The target was a carboxypeptidase regulatory-like domain-containing protein from Halococcus, possibly a single domain of it, and the binder was a nanobody.

Target sequence: MVLIIGHTAAADVAVSPTSKEAPVSDHPGQRSLDVEVSSDGEALDNTAVTIINDKTKDQVFSGFTDSAGQVNVTLPQGKYTVVAQGKSKQTNLNKDQTVGFELNGDERPKG

Starting nanobody: EVQLVESGGGLVQAGGSLRLSCVASGITIKGNAMAWYRQPPGNERDWVATIINDRTNYADSVKGRFTVSRDNAKNTLYLQMNSLEPEDTATYYCWDFRYMIWGQGTLVTVSS

Modelled complex:
């Protein structure tokens, strides 16, 4: 989807508001958390990612990044710590979030 | 007082085998993602292997020669190292993803 640079005030009368039955698997209070891992600007697959609920300290996810360097999960709203190799970042999943890691040195898998 | 303590390192001839241990205290490792890293002399710490539940992944340089495993009853992570080469000489560290802690390391020296 490309928006015109500048303020596009014009009617983007897009089409297809009458999409047919969309999948309705909606859980109130659930949010998407996307984790992206890269090294030197390139996606880093097969990299371990762990997600910890900050309140309970439970490990709510652990897995490896896909070929695009990503892990995508759906979790209840809340605060989480995302760990990729030797780095961690906190996020507040009060809305859909993306957390990115640029690994270098001792954080990066070699091979 | 949470810690990981590696052991089992030492001097070994090329082609030999060693089994490293990483004993956790103050935490339980069951279900945690864990990894082994190594730091060759004068170099940065390199990833070696990761275990998540029953899934494992290895650096290309050690695939087929090294095996990571764990014994939850002993709260211990292992690295079985076979067909050792001089390039495997390093201080080996374990890492726990849940608690974000490193061990102190154990030195492996592989002589030709």
């Amino acid at each position: 989807m490309v928006l015109i640079i500048g303020h596009t005030a014009a009617a983007d009368v897009a089409v297809s508001p009458t999409s047919k039955e969309a999948p309705v698997s909606d859980h109130p209070g659930q949010r998407s958390l996307d984790v992206e891992v890269s090294s030197d600007g390139e996606a880093l697959d097969n990299t371990a990612v762990t997600i910890i609920n900050d309140k309970t300290k439970d490990q709510v996810f652990s897995g490896f990044t896909d070929s695009a360097g990503q892990v995508n999960v759906t979790l209840p709203q809340g605060k989480y710590t995302v760990v990729a190799q030797g780095k961690s970042k906190q996020t507040n999943l009060n809305k859909d979030q993306t957390v990115g890691f640029e690994l270098n040195g001792d954080e990066r898998p070699k091979g | 007082e949470v810690q990981l303590v590696e052991s089992g390192g030492g001097l070994v001839q090329a082609g030999g085998s060693l089994r490293l241990s990483c004993v956790a205290s103050g935490i339980t490792i069951k279900g945690n993602a864990m990894a082994w890293y190594r730091q060759p002399p004068g170099n940065e710490r390199d990833w070696v292997a990761t275990i998540i539940n029953d899934r494992t992944n290895y650096a290309d340089s050690v695939k087929g020669r090294f095996t990571v495993s764990r014994d939850n009853a002993k709260n211990t992570l292992y690295l079985q190292m076979n067909s050792l080469e001089p390039e495997d000489t390093a201080t080996y560290y374990c890492w726990d993803f849940r608690y974000m802690i490193w061990g102190q390391g154990t030195l492996v020296t592989v002589s030709s």

The site on the target combined strand residues (N46 to T50, I52, S62 to F64 and V83) with loop residues (K57 to Q59, Q85, G86 and N104). Numbering is sequential along each chain and follows no antibody scheme. All structures and binding effects described here were computed, and none was measured. Each variant was made from the best design so far and compared with it.

## Variant 1: A33->P

In CDR1, the binder's A33 formed a backbone hydrogen bond to the target's Q59. With A33->P the predicted effect was strongly negative, and no reliable binding mode emerged. Proline lacks an amide hydrogen and restricts the backbone, either of which could have disrupted that bond.

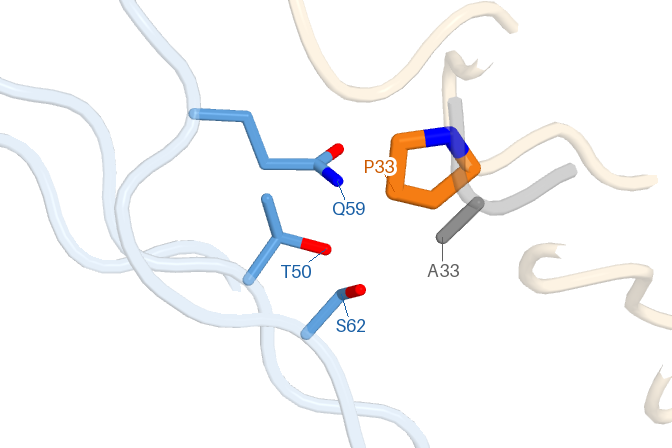
A33->P near the target's T50, Q59 and S62, with the old side chain gray, the new one orange and target residues blue. Each close-up shows one of several predicted models, with close polar atoms joined by dashes; the text follows the consensus of the predictions, so the two can differ.

## Variant 2: R55->D/F97->R

The binder's R55 (CDR2) lay against the target's F64, while F97 (CDR3) covered the target's A48, T50, V83 and Q85. The variant was predicted to bind far more weakly and could not be placed with confidence. Burying a charge on a largely nonpolar patch may have been costly, but neither change was tested alone.

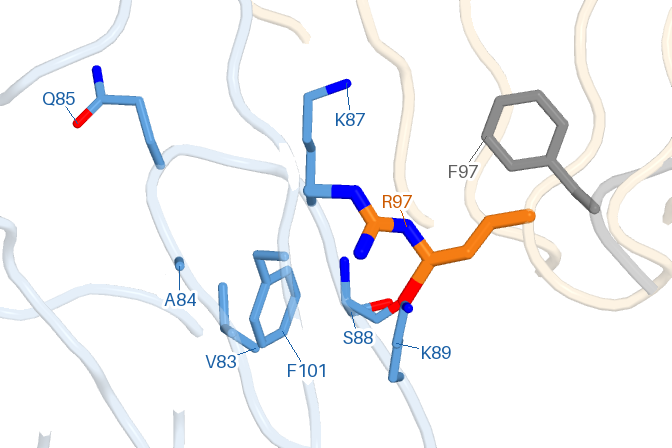
F97->R with target residues including V83, A84 and Q85.

## Variant 3: N57->I

N57, in the binder's CDR2, hydrogen-bonded to the backbone of the target's N46 and rested on its F64. N57->I was predicted to weaken binding. The nanobody shifted, bringing isoleucine against the target's Q85 and losing framework contacts with the target's K110 and G111. A purely hydrocarbon side chain cannot hydrogen-bond to a strand, which probably contributed.

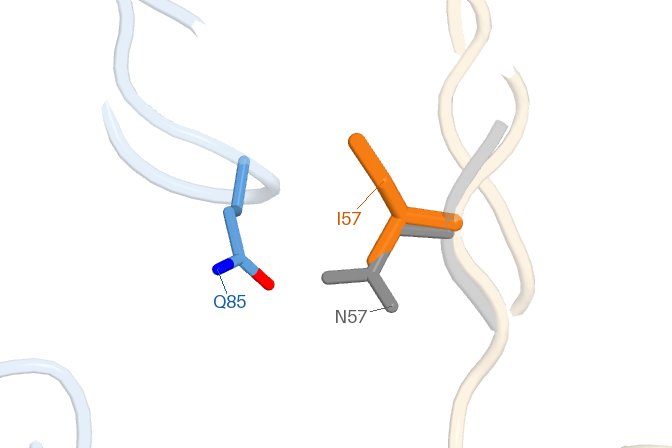
N57->I beside the target's Q85, with the old binder laid onto the new pose.

## Variant 4: F97->I

This change replaced the CDR3 ring that spanned the target's A48, T50, V83 and Q85. The result was expected to be a stronger binder and became the best design so far.

Isoleucine touched only the target's T50 and V83, and the pose moved. The binder's A33 reached the target's T50 and its R55 gained a hydrogen bond to the target's N46, although the framework lost a hydrogen bond to the target's Q85 and a salt bridge to its K110. The smaller side chain may have let the CDRs settle more closely onto the strands.

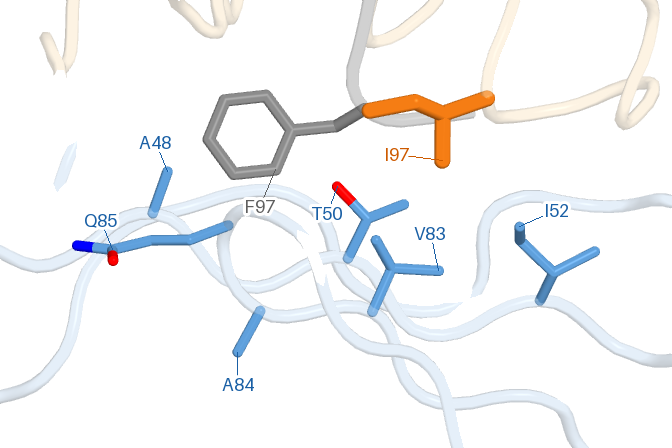
F97->I among the target's A48, T50, V83 and Q85.

## Variant 5: N57->D

The binder's N57 now sat against the target's A48 and hydrogen-bonded to its backbone. The predicted effect of N57->D was negative. Aspartate kept those contacts and added a hydrogen bond to the target's Q85, while the binder's W95 lost touch with the target's V83. That loss, or the cost of partly burying a charge, may have outweighed the new bond.

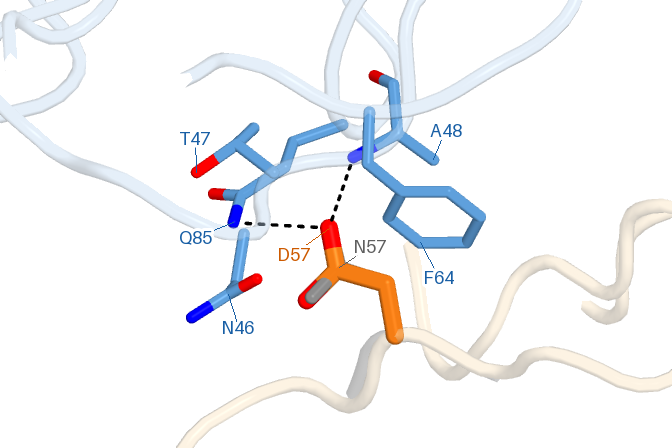
N57->D with the target's N46, A48, F64 and Q85.

## Variant 6: N32->D/T56->V

The binder's N32 (CDR1) only grazed the target's Q59, and T56 (CDR2) only grazed its F64. Together the changes were predicted to strengthen binding, and both were carried forward. D32 remained marginal to the interface and V56 made no consistent contact, so the contacts did not explain the gain.

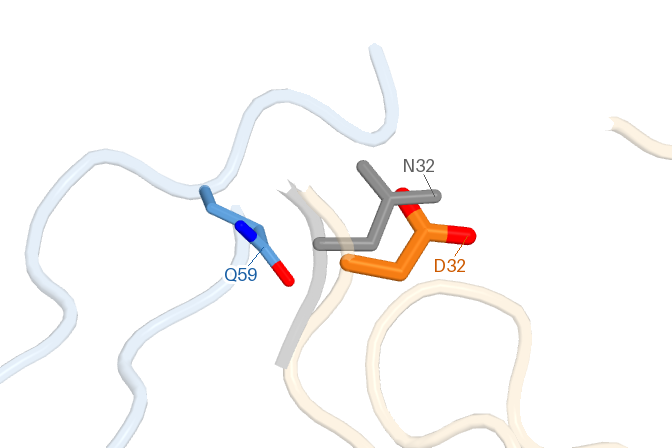
N32->D next to the target's Q59.

## Variant 7: I52->Q/R98->E

In CDR2, the binder's I52 nestled against the target's A48, S62, G63 and F64. In CDR3, R98 hydrogen-bonded to the backbone of the target's K57 and lay along its Q59. This pair was expected to make a much weaker binder, and it yielded no dependable pose. Polar glutamine on a nonpolar patch, or glutamate near the target's acidic D58, could have been responsible.

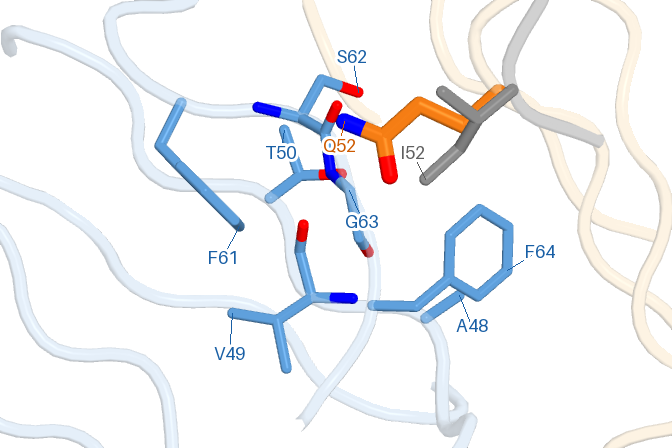
I52->Q by the target's A48, S62, G63 and F64, with the variant laid onto the earlier design's pose.

## Variant 8: R55->L/Y99->L

The binder's R55 hydrogen-bonded to the target's N46 and leaned on its F64, whereas Y99 (CDR3) merely brushed the target's K57. The predicted effect was strongly negative, leaving the binding mode uncertain. Leucine could not supply the arginine's hydrogen bond, though the second change may also have mattered.

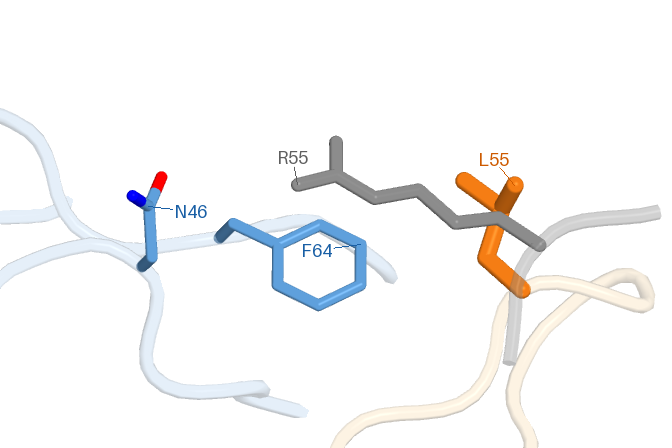
R55->L near the target's N46 and F64.

## Variant 9: R55->I

Here the binder's R55, with its contacts to the target's N46 and F64, was changed alone. The variant was predicted to bind more weakly. Isoleucine still met F64 but made no bond to N46, and the binder's N57 lost its bond to the target's A48 backbone. Arginine's polar tip therefore seemed to matter beyond the packing that its chain provided.

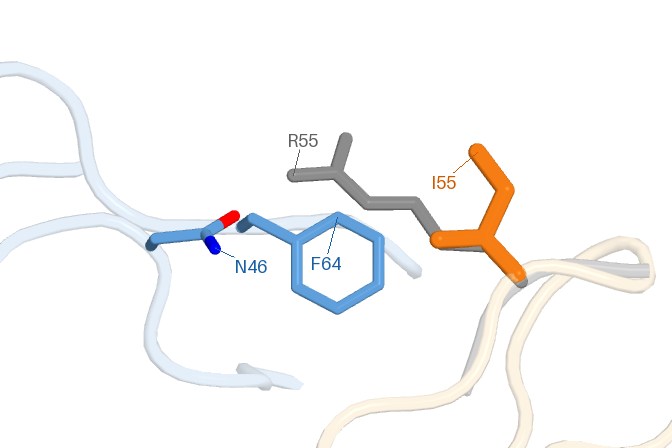
R55->I with the target's N46 and F64.

## Variant 10: R98->W

The binder's R98 reached the target's K57 backbone and Q59. Tryptophan in its place was predicted to weaken binding greatly, and no trustworthy complex was obtained. A broad, rigid, uncharged ring probably suited this polar loop less well than a flexible cation.

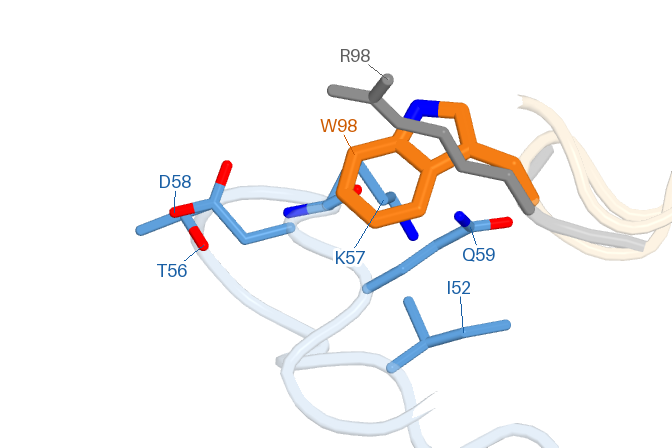
R98->W by the target's K57, D58 and Q59, with the variant laid onto the earlier design's pose.

## Variant 11: G31->S/A33->L

Both of these CDR1 residues formed backbone hydrogen bonds to the target's Q59, and A33 also touched the target's T50. The variant was expected to be a far weaker binder, with no well-defined pose. Larger side chains may have crowded a loop that needed to approach closely, although the two effects could not be separated.

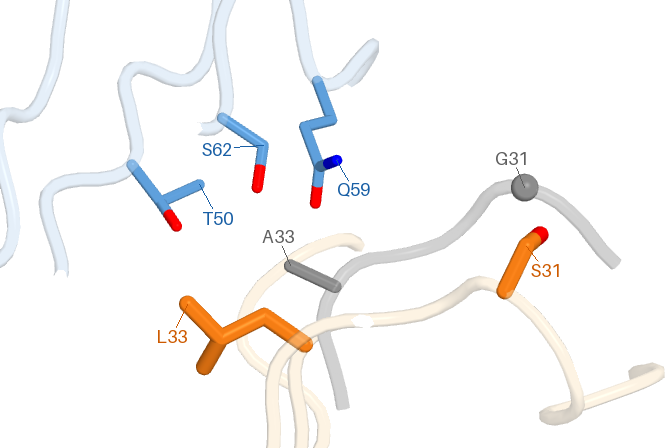
G31->S/A33->L near the target's T50, Q59 and S62.

## Variant 12: N57->D/W95->Q

The binder's N57 hydrogen-bonded to the backbone of the target's N46 and A48 and contacted A48 and F64. W95, in CDR3, rested on the target's V83. This variant was predicted to bind more tightly and became the best design so far.

D57 held on to A48 and bonded to the target's Q85, while Q95 made no lasting contact. Aspartate had formed the same contacts in variant 5, where the predicted effect was negative. The difference presumably lay in removing the tryptophan, in the intervening changes at binder positions 32 and 56, or in their combination.

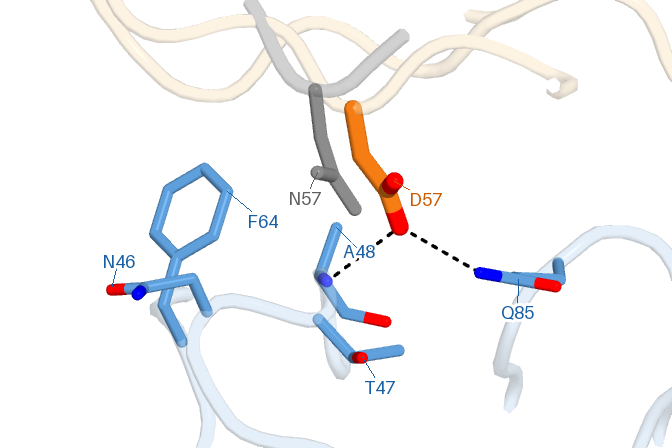
N57->D with the target's N46, A48, F64 and Q85.

## Variant 13: D57->Q/I97->F

The binder's D57 engaged the target's A48 and Q85, and I97 lay over the target's T50 and V83. The predicted effect of changing both was strongly negative. Glutamine kept only the bond to the A48 backbone, while phenylalanine still reached T50 and V83. The pose shifted, and the binder's R98 lost its salt bridge to the target's D58 and its contact with Q59. Extra bulk at either position may have displaced the nanobody.

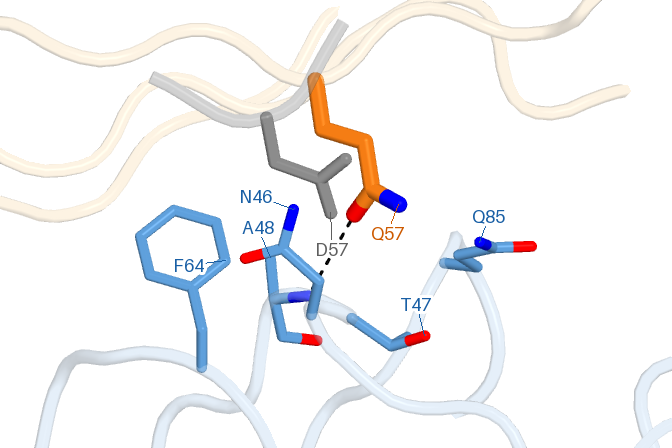
D57->Q beside the target's A48, F64 and Q85.

## Variant 14: Y99->V

The binder's Y99 now lay against the target's K57. Y99->V was predicted to leave binding about the same and was not kept. Valine had no regular partner, and the binder's R98 lost its salt bridge to the target's D58 while gaining contact with the target's I52. The tyrosine apparently contributed little.

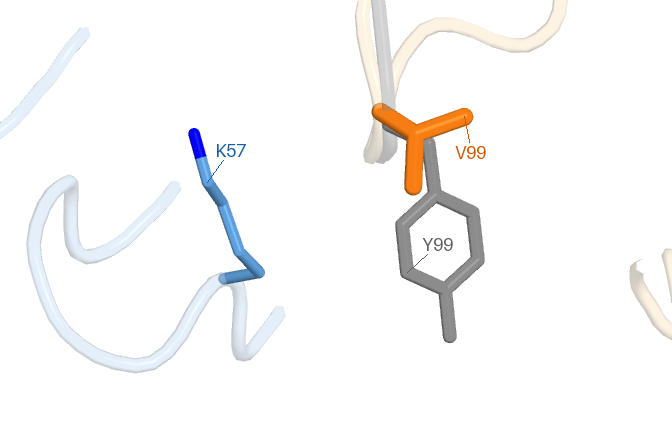
Y99->V near the target's K57.

## Variant 15: D32->N/D57->N

These changes restored the starting asparagines at binder position 32, which skimmed the target's Q59, and position 57, which engaged its A48 and Q85. The variant was expected to be a weaker binder. N32 stayed peripheral, and N57 kept the A48 backbone bond and touched the target's F64 and P109, but did not bond to Q85. That bond may have been useful in this background, though the loss could equally have come from position 32.

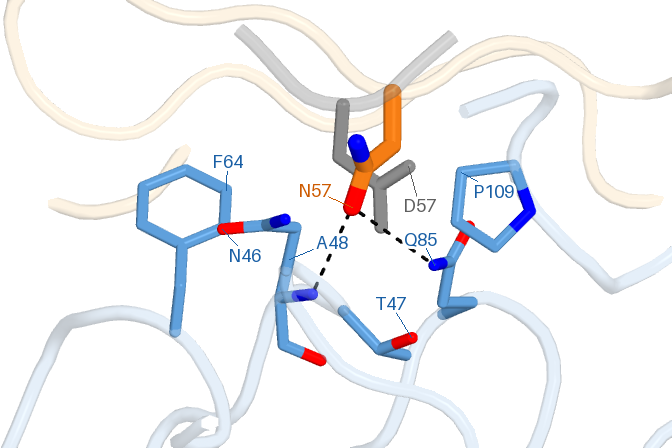
D57->N with the target's A48, F64, Q85 and P109.

## Variant 16: I97->V/Y99->A

In CDR3, I97 contacted the target's T50 and V83, and Y99 its K57. The predicted effect of shrinking both was neutral, and neither change was retained. Valine preserved the T50 and V83 contacts, whereas alanine made no steady ones. In a shifted pose, the binder's D57 reached the target's T47, and R98 lost its bonds to the target's K57 and D58. A smaller branched side chain seemed sufficient at position 97.

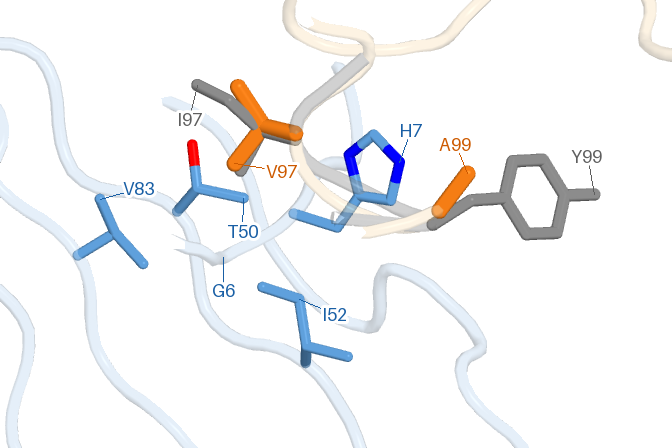
I97->V/Y99->A near the target's T50, I52 and V83, with the old binder laid onto the new pose.

## Variant 17: I97->F/M100->E

The binder's I97 sat on the target's T50 and V83, and M100 (CDR3) had only slight contact with the target's I52. The variant was predicted to bind much more weakly. Phenylalanine lay against the target's V83 and S88, and glutamate just reached its T81 and Q90.

The nanobody moved, forming framework and CDR2 bonds to the backbone of the target's Q85 and G86, but CDR2 lost contact with the target's A48, S62 and G63. Together with variants 4 and 13, this suggested that the ring fitted poorly, although glutamate may have shared the cost.

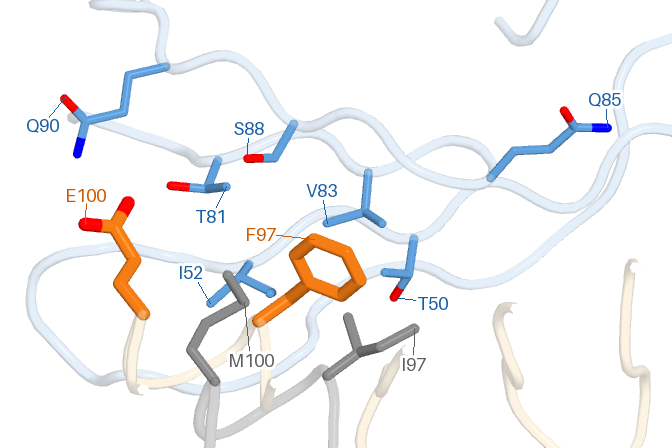
I97->F/M100->E among the target's T50, T81, V83, S88 and Q90.

## Variant 18: I97->V/Y99->D

The binder's I97, on the target's T50 and V83, was changed along with Y99, on the target's K57. Predicted binding was essentially unchanged. Valine kept both contacts, aspartate formed no stable pairing with the lysine, and the binder's R98 again lost its bonds to the target's K57 and D58. Those bonds thus appeared individually dispensable.

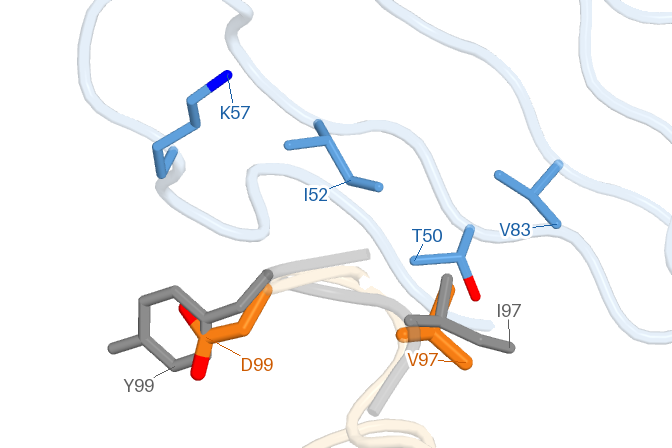
I97->V/Y99->D with the target's T50, I52, K57 and V83.

## What the predictions favored

The best design overall was variant 12, carrying N32->D/T56->V/N57->D/W95->Q/F97->I. It was predicted to bind far more tightly than the starting nanobody, and its interface was modelled with confidence.

Final nanobody: EVQLVESGGGLVQAGGSLRLSCVASGITIKGDAMAWYRQPPGNERDWVATIINDRVDYADSVKGRFTVSRDNAKNTLYLQMNSLEPEDTATYYCQDIRYMIWGQGTLVTVSS

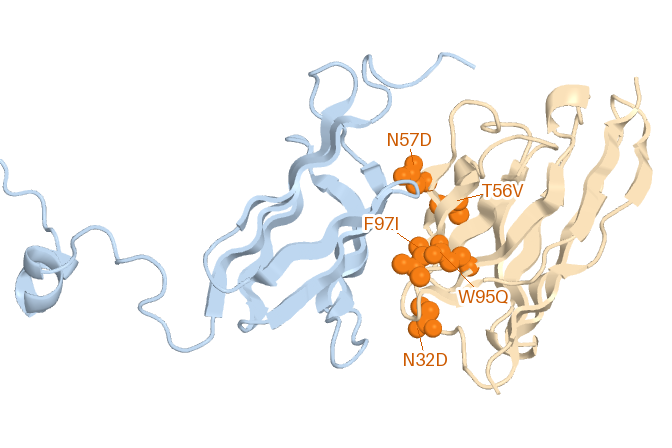
The final complex, with the target pale blue, the binder pale orange and side chains that differ from the start as orange spheres.

On the target's strands, the predictions favored compact nonpolar side chains: isoleucine or valine at binder position 97 over T50 and V83, and the binder's I52, never changed alone, over A48 and S62 to F64. Around this core they favored hydrogen bonding, with the binder's R55 reaching N46 and position 57 meeting the A48 backbone. Aspartate at 57 also reached the target's Q85, but was favored only alongside the binder's D32, V56 and Q95.

At the target's K57 to Q59 loop, the predictions favored keeping the binder's small G31 and A33 for close backbone contact. They also preferred arginine at 98, even though its particular bonds could be lost, while position 99 tolerated varied side chains. The changes to avoid, by these predictions, were proline or added bulk in CDR1, aliphatic replacements at 55 or 57, phenylalanine at 97 and tryptophan at 98.